# Reshaping a nanobody's interface with a bacterial GIY-YIG protein

The starting design is a 126-residue nanobody that sets all three CDR loops against a bacterial GIY-YIG domain-containing protein. Every structure and outcome here is computed, and none has been measured in the lab.

Target: MVIGTHKVTLPPSMLQRGFWLYAWRVIAPDVQELVYVGRTGDNSSPNASPAYIRMGQHLGSAETQNALRKHLVNRGIPPETCQSFDLVAHGPIYPEVEKPENFSHEDQLLRKQLMEKHIPLRDIVGAMEKQLAEDLGKAGYTLLNTVKWRHKVDPELWKPIRAAFAEHFPRLKEVVDVR

Starting nanobody: QVQLVESGGGPVEAGGSLRLSCAASGRSAGLYNMAWFRQAPGKEREFLSVLYGPSTEESIADSVKGRFTMSRDPAKITVYLQMNGLKPEDTAVYYCAAAPPAYIRTSYRPEDVTDWGQGTQVTVSS

This is the structural model for those sequences.
């Protein structure tokens, strides 16, 4: 292996725009396993980015985007001292709402119409984000963040997605699913 | 569980058009991915189209692209399949199907489906 050369391989499906659910697994310098849960699908705009963008945002220097870095620093853990960062991302669960070719954020009526289509999808995946965080906490993982959301997940819709995360967070298999 | 009721099938002459309807009901029915399949005599069920939960975005199989269009009624949990330019080869039982979201797929398999309608017969005469 060449020192200083690093390889990252992305499946092409990770380039798809849409509503993603994801969890970071971080191995701290003392080998403690820490978890951060998030989603794509903006709260206040009709945009839904691919999950791979979170790799740069969450560990980068832009303070409006780097919540994972901030959580680690607040625990006295500089991210560069961690042993590893794994992003486990599932999706897109729903596609980003389609925009016309000439869409401008300054077109207030069109933006409102797109948000009306976006919000139900955002709310569904936000409920899944909350449920994933709760289930990981119940399974004994240490969460870096607290997810707050007003909507509850539909158990029939959640079950297959939870199973997908359980392949990467095996202690989830020991926790009773929502019913 | 989602209950699905298809309607709109029947006999039609080649080159004609039909619109199939599927009314969905049940807890959280509007959140499910809604799909159309068909099954010709002696064949496996064939995926035709899907709408992703409450999204208005669709995916449609290449074999029927340009002739079939899927849509939904935003006021109801009802999806439609508009079929134009019908051919005798389109003769089949058409099924409405519901699957919980797992991720976006351009096509679905019968094993991805959790709920099926009863089917509606479409017969295209030459």
């Amino acid at each position: 292996m060449v020192i200083g050369t690093h390889k990252v391989t992305l499946p092409p499906s990770m380039l798809q725009r849409g509503f993603w659910l994801y969890a970071w697994r971080v191995i701290a310098p003392d080998v403690q396993e820490l978890v951060y849960v998030g989603r794509t699908g903006d709260n206040s705009s009709p945009n839904a980015s691919p999950a791979y963008i979170r790799m740069g945002q969450h560990l980068g220097s832009a303070e409006t985007q780097n919540a994972l870095r901030k959580h680690l620093v607040n625990r006295g853990i500089p991210p560069e001292t961690c042993q590893s960062f794994d992003l486990v991302a599932h999706g897109p669960i729903y596609p980003e709402v389609e925009k016309p070719e000439n869409f401008s954020h300054e077109d207030q009526l069109l933006r409102k119409q797109l948000m009306e289509k976006h919000i139900p999808l955002r709310d569904i995946v936000g409920a899944m984000e909350k449920q994933l965080a709760e289930d990981l906490g119940k399974a004994g993982y240490t969460l870096l963040n607290t997810v707050k959301w007003r909507h509850k997940v539909d158990p029939e819709l959640w079950k297959p997605i939870r199973a997908a995360f359980a392949e990467h967070f095996p202690r989830l298999k020991e926790v009773v699913d929502v019913r | 569980q989602v209950q699905l009721v298809e309607s709109g099938g029947g006999p039609v002459e080649a080159g004609g058009s039909l619109r199939l309807s599927c009314a969905a009901s049940g807890r959280s029915a509007g959140l499910y991915n809604m799909a159309w399949f068909r099954q010709a005599p002696g064949k496996e069920r064939e995926f035709l189209s899907v709408l992703y939960g409450p999204s208005t975005e669709e995916s449609i199989a290449d074999s029927v692209k340009g002739r079939f269009t899927m849509s939904r009624d935003p006021a109801k949990i009802t999806v439609y399949l508009q079929m134009n330019g019908l051919k005798p080869e389109d003769t089949a039982v058409y099924y409405c199907a519901a699957a919980p979201p797992a991720y976006i797929r351009t096509s679905y398999r019968p094993e991805d489906v959790t709920d099926w309608g009863q089917g509606t017969q479409v017969t295209v005469s030459s």

Numbering is sequential along each chain, without an antibody scheme. CDR3 follows the target's loop from His90 to Pro95, CDR2 reaches Glu98 and the helical Leu121 and Ile124, and CDR1 lies over Asp154, Glu156 and Leu157. Each trial modifies the best design so far, called the template, and is compared with it.

## Trial 1: Ser55 to Leu

Ser55 in CDR2 rests against the target's Pro95 and Leu121. With leucine, computed binding goes down sharply, and the nanobody cannot be placed reliably. The neighbors are hydrophobic, but there may be too little room for a larger side chain.

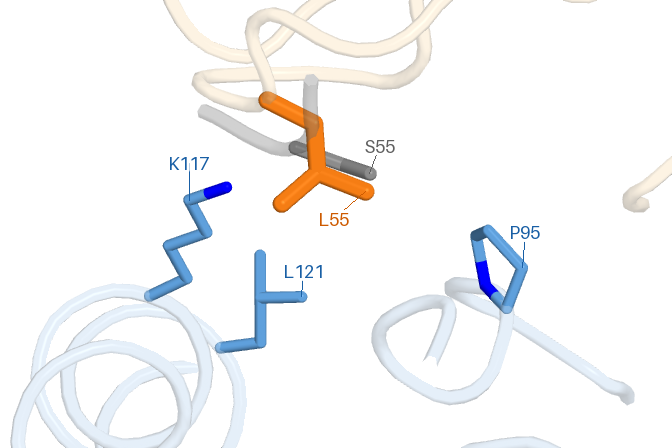
Ser55 to Leu near the target's Pro95, Lys117 and Leu121, with the old side chain gray, the new one orange and target residues blue. These views use one predicted model apiece and draw its polar contacts as dashes; the text counts only contacts that most of the models share.

## Trial 2: Asn33 to Ile

Asn33 in CDR1 has no lasting contact with the target. The isoleucine variant is a far poorer predicted binder, with an uncertain position on the target. Contacts do not explain this, though the asparagine may support the nanobody's own loops.

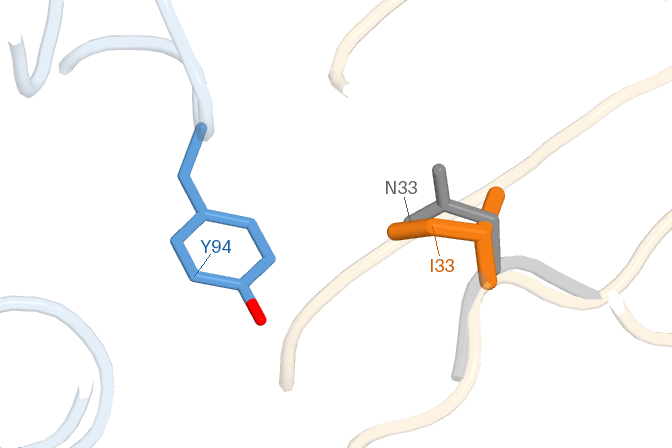
Asn33 to Ile, overlaid on the template's pose near the target's Tyr94.

## Trial 3: Ile104 to Val

Ile104 in CDR3 forms a backbone-to-backbone hydrogen bond with the target's Pro92 and nestles against Pro92, Tyr94 and Pro95. Predicted affinity rises greatly with valine, and this variant becomes the template.

Valine keeps those contacts while CDR2 shifts. Ser55 now hydrogen-bonds to the backbone of the target's Lys117, and Glu57 forms a salt bridge with that lysine. In exchange, Pro54 leaves the target's Tyr94 and Leu121, and Ser55 leaves Pro95. Removing one carbon may let the nanobody settle into a better angle.

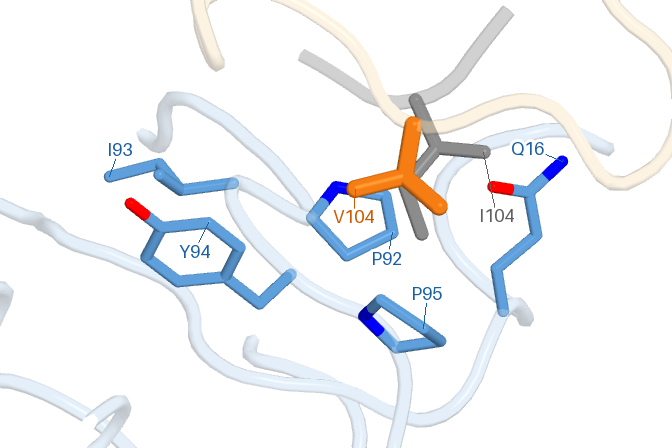
Ile104 to Val beside the target's Pro92, Ile93, Tyr94 and Pro95.

## Trial 4: Tyr32 to Arg and Glu57 to Thr

Tyr32 in CDR1 hydrogen-bonds to the target's Glu156 and leans on Leu157. Glu57 in CDR2 lies against the target's Val97, pairs with Lys117 and hydrogen-bonds to the backbone of Glu98, despite their like charges. Together, the replacements are predicted to diminish binding.

Arg32 finds no stable partner, and Thr57 only grazes the target's Pro95, Val97 and Lys117. Either loss could be responsible.

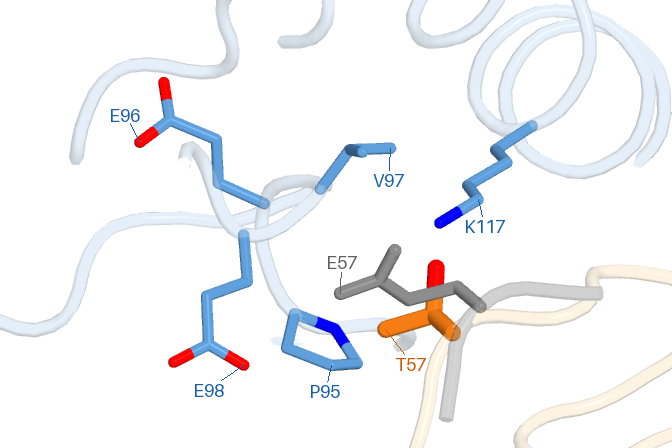
Glu57 to Thr near the target's Pro95, Val97, Glu98 and Lys117.

## Trial 5: Glu57 to Thr

Here Tyr32 stays, and only Glu57, the partner of the target's Lys117 and Glu98 backbone, is replaced. Computed binding goes down steeply, and no dependable pose emerges.

Threonine is short and neutral, so it cannot make the salt bridge, which seems to outweigh any repulsion from Glu98. Why it does less harm alongside Arg32 is unclear.

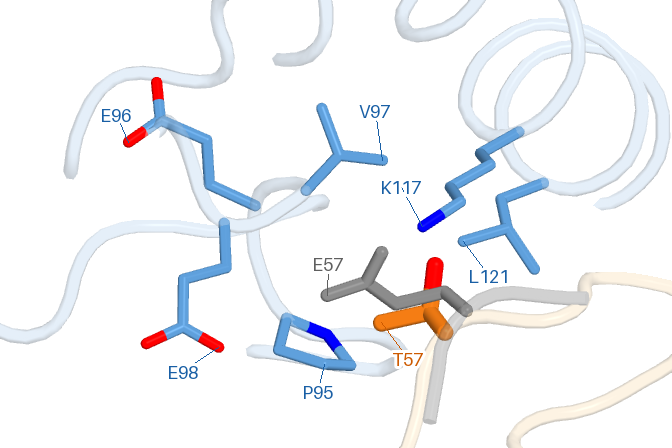
Glu57 to Thr with the target's Val97, Glu98, Lys117 and Leu121.

## Trial 6: Pro54 to Tyr and Pro101 to Ile

Pro54 in CDR2 meets the target's Pro120 and Ile124, while Pro101 in CDR3 sits against Tyr94 and Leu157. Predicted affinity falls a long way, and the arrangement of the complex becomes doubtful.

Proline restricts the backbone, so these replacements could loosen both loops as well as adding bulk. Their separate effects are unknown.

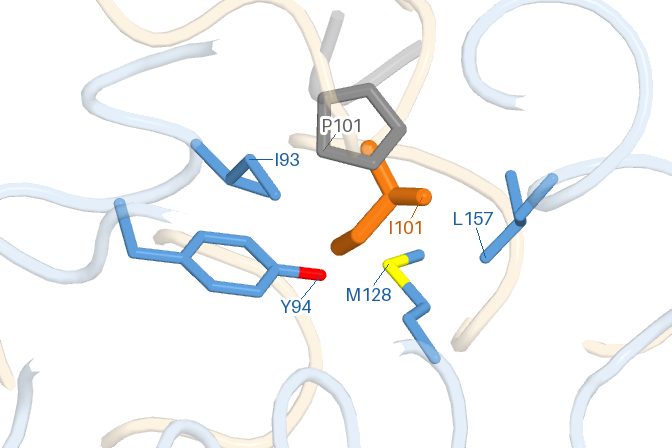
Pro101 to Ile, overlaid on the template's pose near the target's Ile93, Tyr94 and Leu157.

## Trial 7: Tyr103 to Arg

Tyr103 in CDR3 only brushes the target's Gln16, Gly91 and Pro92. Arginine makes the design a much poorer predicted binder.

Arg103 keeps a faint contact with Pro92, and the backbone of the nanobody's Leu31 gains a hydrogen bond to the target's Tyr94. These changes hardly account for the drop. Perhaps the tyrosine helps shape CDR3.

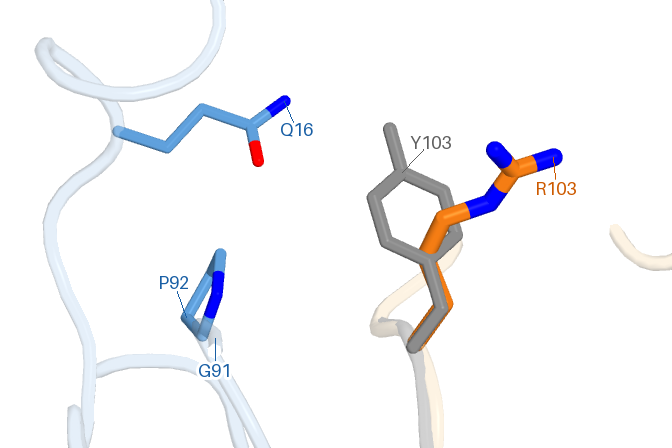
Tyr103 to Arg near the target's Gln16, Gly91 and Pro92.

## Trial 8: Leu31 to Val and Ala102 to Phe

Leu31 in CDR1 touches the target's Asp154 and Leu157, and Ala102 in CDR3 hydrogen-bonds through its backbone to His90. The pair is predicted to boost binding, and both replacements enter the template.

Val31 retains leucine's contacts, reaches the target's Ile124 and makes a backbone hydrogen bond to Tyr94. Phe102 keeps the His90 bond and lays its ring on the target's helical Pro160 and Ile161. The nanobody's Tyr32, meanwhile, loses hold of Glu156 and Leu157. Covering more hydrophobic surface plausibly helps, but neither replacement can be credited alone.

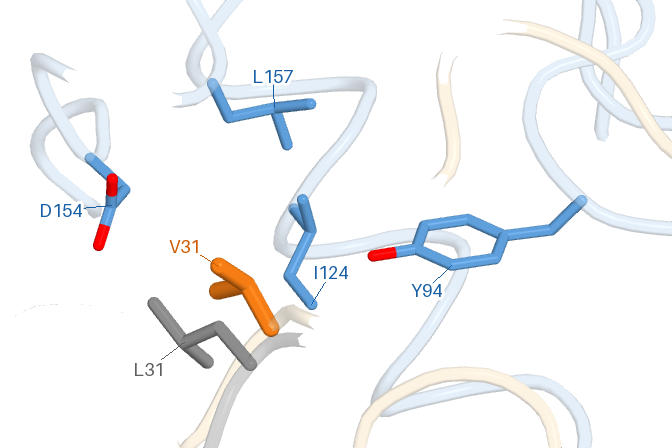
Leu31 to Val among the target's Tyr94, Ile124, Asp154 and Leu157.

## Trial 9: Pro101 to Asn and Val104 to Trp

In CDR3, Pro101 contacts the target's Ile93, Tyr94 and Leu157, and Val104 holds Pro92, Tyr94 and Pro95. With both replaced, computed binding goes down heavily.

Trp104 preserves valine's contacts, but Asn101 merely skims Ile93. In CDR1, Val31 loses its bond to the target's Tyr94, and Ser28 comes against Glu156. Polar asparagine probably suits this hydrophobic patch poorly, although tryptophan's bulk may also matter.

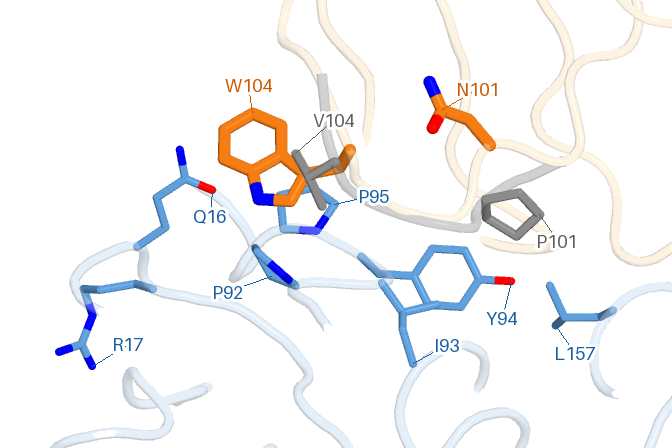
Pro101 to Asn and Val104 to Trp along the target's Pro92 to Pro95 and Leu157.

## Trial 10: Tyr52 to Lys

Tyr52 in CDR2 lies against the target's Pro95. Lysine is predicted to diminish binding severely, leaving no trustworthy pose. Aromatic rings stack well on proline, and a flexible, charged chain is likely a weak substitute.

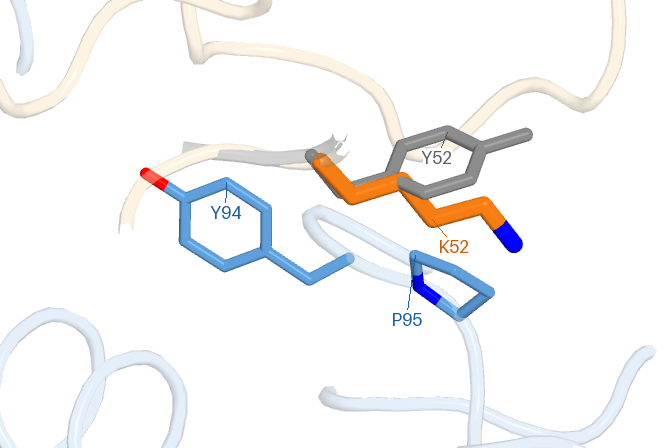
Tyr52 to Lys, overlaid on the template's pose beside the target's Tyr94 and Pro95.

## Trial 11: Pro100 to Val

Pro100 in CDR3 makes no consistent contact with the target. The valine variant is a better predicted binder and takes over as the template.

Val100 reaches the target's Leu157. The nanobody's Tyr32 regains its hydrogen bond to Glu156, while Val31 loses its bond to Tyr94. The gain may come from enclosing Leu157 more fully with hydrophobic side chains.

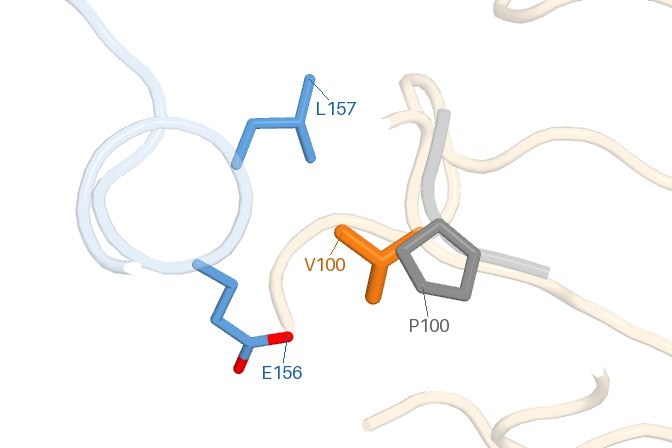
Pro100 to Val near the target's Glu156 and Leu157.

## Trial 12: Ser55 to Leu and Val104 to Tyr

Ser55 in CDR2 hydrogen-bonds to the backbone of the target's Lys117 and touches Leu121. Val104 in CDR3 still sits against Pro92, Tyr94 and Pro95. Predicted affinity falls sharply with this pair.

Leu55 touches Lys117 and Leu121 but lacks serine's hydroxyl for the hydrogen bond. Tyr104 keeps the backbone bond to Pro92 yet loses Tyr94, and neighboring contacts rearrange. Crowding at either position would fit the earlier trials.

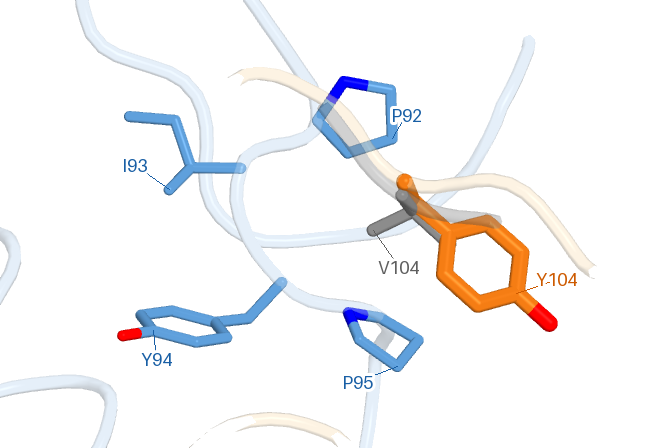
Val104 to Tyr beside the target's Pro92, Ile93, Tyr94 and Pro95.

## Trial 13: Tyr32 to Phe

Tyr32 in CDR1 rests on the target's Glu156 and Leu157 and hydrogen-bonds to the glutamate. With phenylalanine, computed binding is about the same, so the template keeps tyrosine.

The ring still touches both residues, but the hydrogen bond is gone. That bond apparently adds little, perhaps because water can satisfy the glutamate equally well.

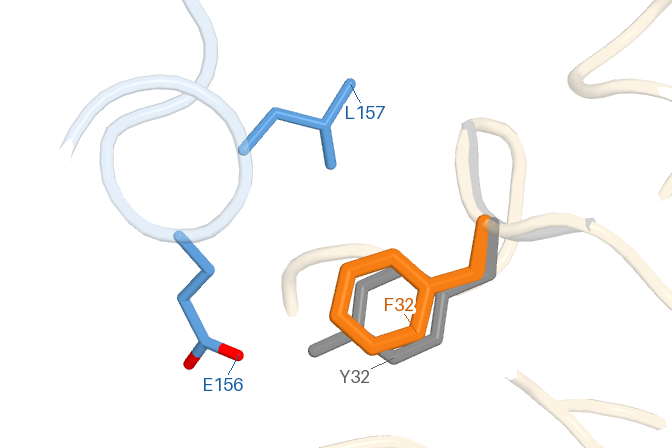
Tyr32 to Phe against the target's Glu156 and Leu157.

## Trial 14: Ser28 to Arg

Ser28 in CDR1 hydrogen-bonds to the target's Asp154 and touches Glu156. Computed binding goes down with arginine.

Arg28 forms a salt bridge with Asp154 and stays against Glu156, and the nanobody's Phe102 reaches the target's Ala164. However, the framework's Gln1 loses its backbone bond to Glu156, and Val31 leaves Ile124. Fitting in the long side chain may cost more than the charge pair returns.

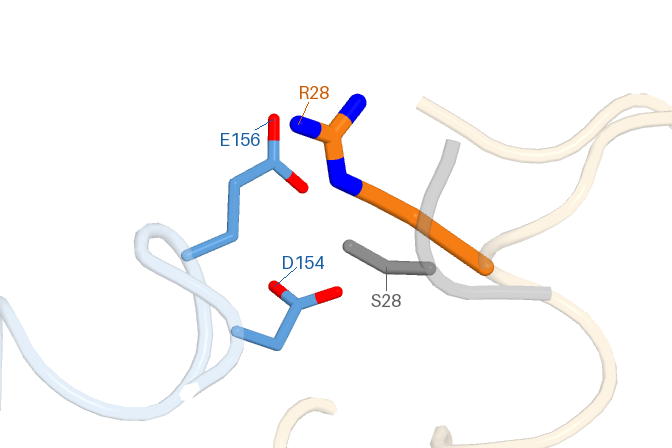
Ser28 to Arg near the target's Asp154 and Glu156.

## Trial 15: Tyr103 to His

Tyr103 in CDR3 lightly touches the target's Gly91, Pro92 and Ile93. The histidine variant is a poorer predicted binder.

His103 still grazes Gly91 and Pro92, and the nanobody's Val31 recovers its backbone bond to Tyr94. Contacts again explain little. Histidine's smaller penalty than arginine's hints that a ring helps, though the templates differ.

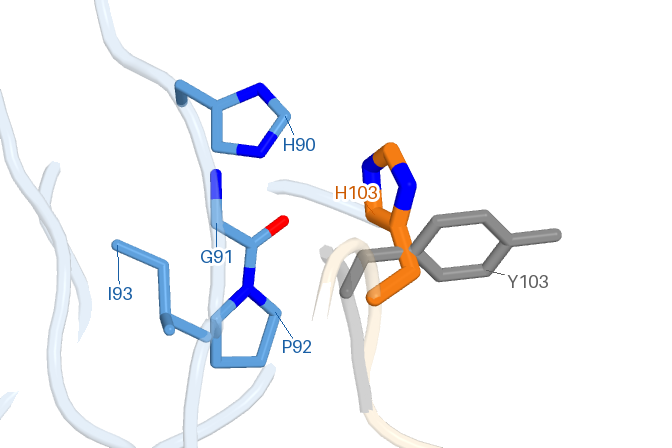
Tyr103 to His beside the target's His90, Gly91, Pro92 and Ile93.

## Trial 16: Arg27 to Gln

Arg27 in CDR1 has only a glancing contact with the target's Arg179. Predicted affinity is essentially unchanged with glutamine, and the template stands. Gln27 brushes the target's Asp154 instead, so this position seems too peripheral for its charge to matter much.

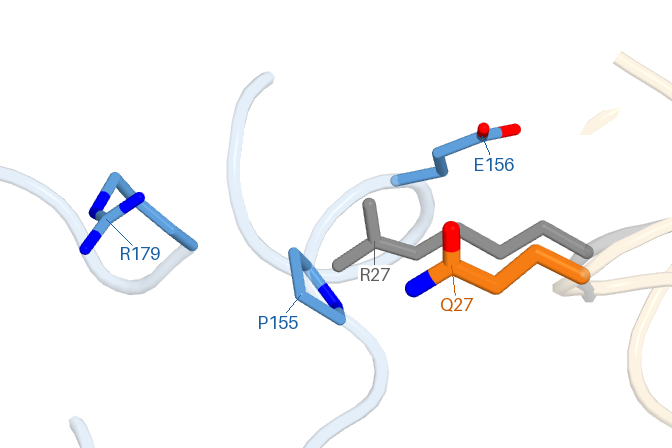
Arg27 to Gln near the target's Pro155, Glu156 and Arg179.

## The resulting design

The best design is the template from trial 11, combining Leu31 to Val, Pro100 to Val, Ala102 to Phe and Ile104 to Val. It is a far better predicted binder than the start, and its interface is modelled with confidence.

Final nanobody: QVQLVESGGGPVEAGGSLRLSCAASGRSAGVYNMAWFRQAPGKEREFLSVLYGPSTEESIADSVKGRFTMSRDPAKITVYLQMNGLKPEDTAVYYCAAAVPFYVRTSYRPEDVTDWGQGTQVTVSS

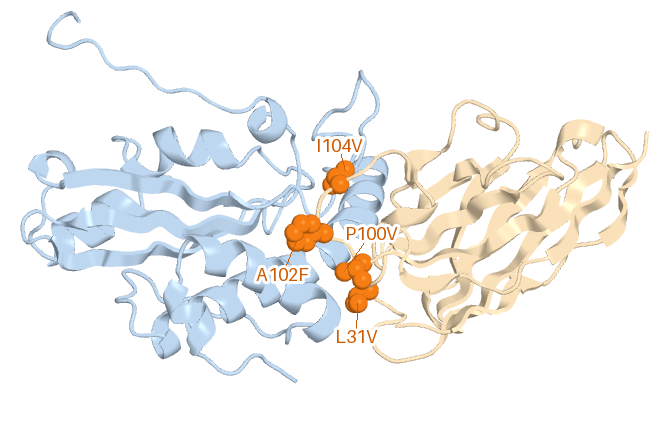
The final complex, with the target pale blue, the nanobody pale orange and side chains that differ from the start as orange spheres.

## What this target wants from a binder

The predictions favor a CDR3 that hydrogen-bonds through its backbone to the target's His90 and Pro92, with compact valine at 104. Around the target's Leu157, they favor the nonpolar Val100 and Pro101 and accept either tyrosine or phenylalanine at 32. The nanobody's Val31 and Phe102, favored as a pair, extend the coverage to the target's Ile124, Pro160 and Ile161.

In CDR2, the modelled interface relies on the ring of Tyr52 against the target's Pro95, and on small, polar Ser55 and acidic Glu57 at Lys117. Ser28 is preferred to arginine beside the target's Asp154, and Asn33 and Tyr103 are worth keeping despite their scant contact.

The predictions argue against leucine at 55, lysine at 52 and losing the acid at 57. Large aromatics at 104 and replacements of Pro54 or Pro101 also look risky, though these were tried only in pairs.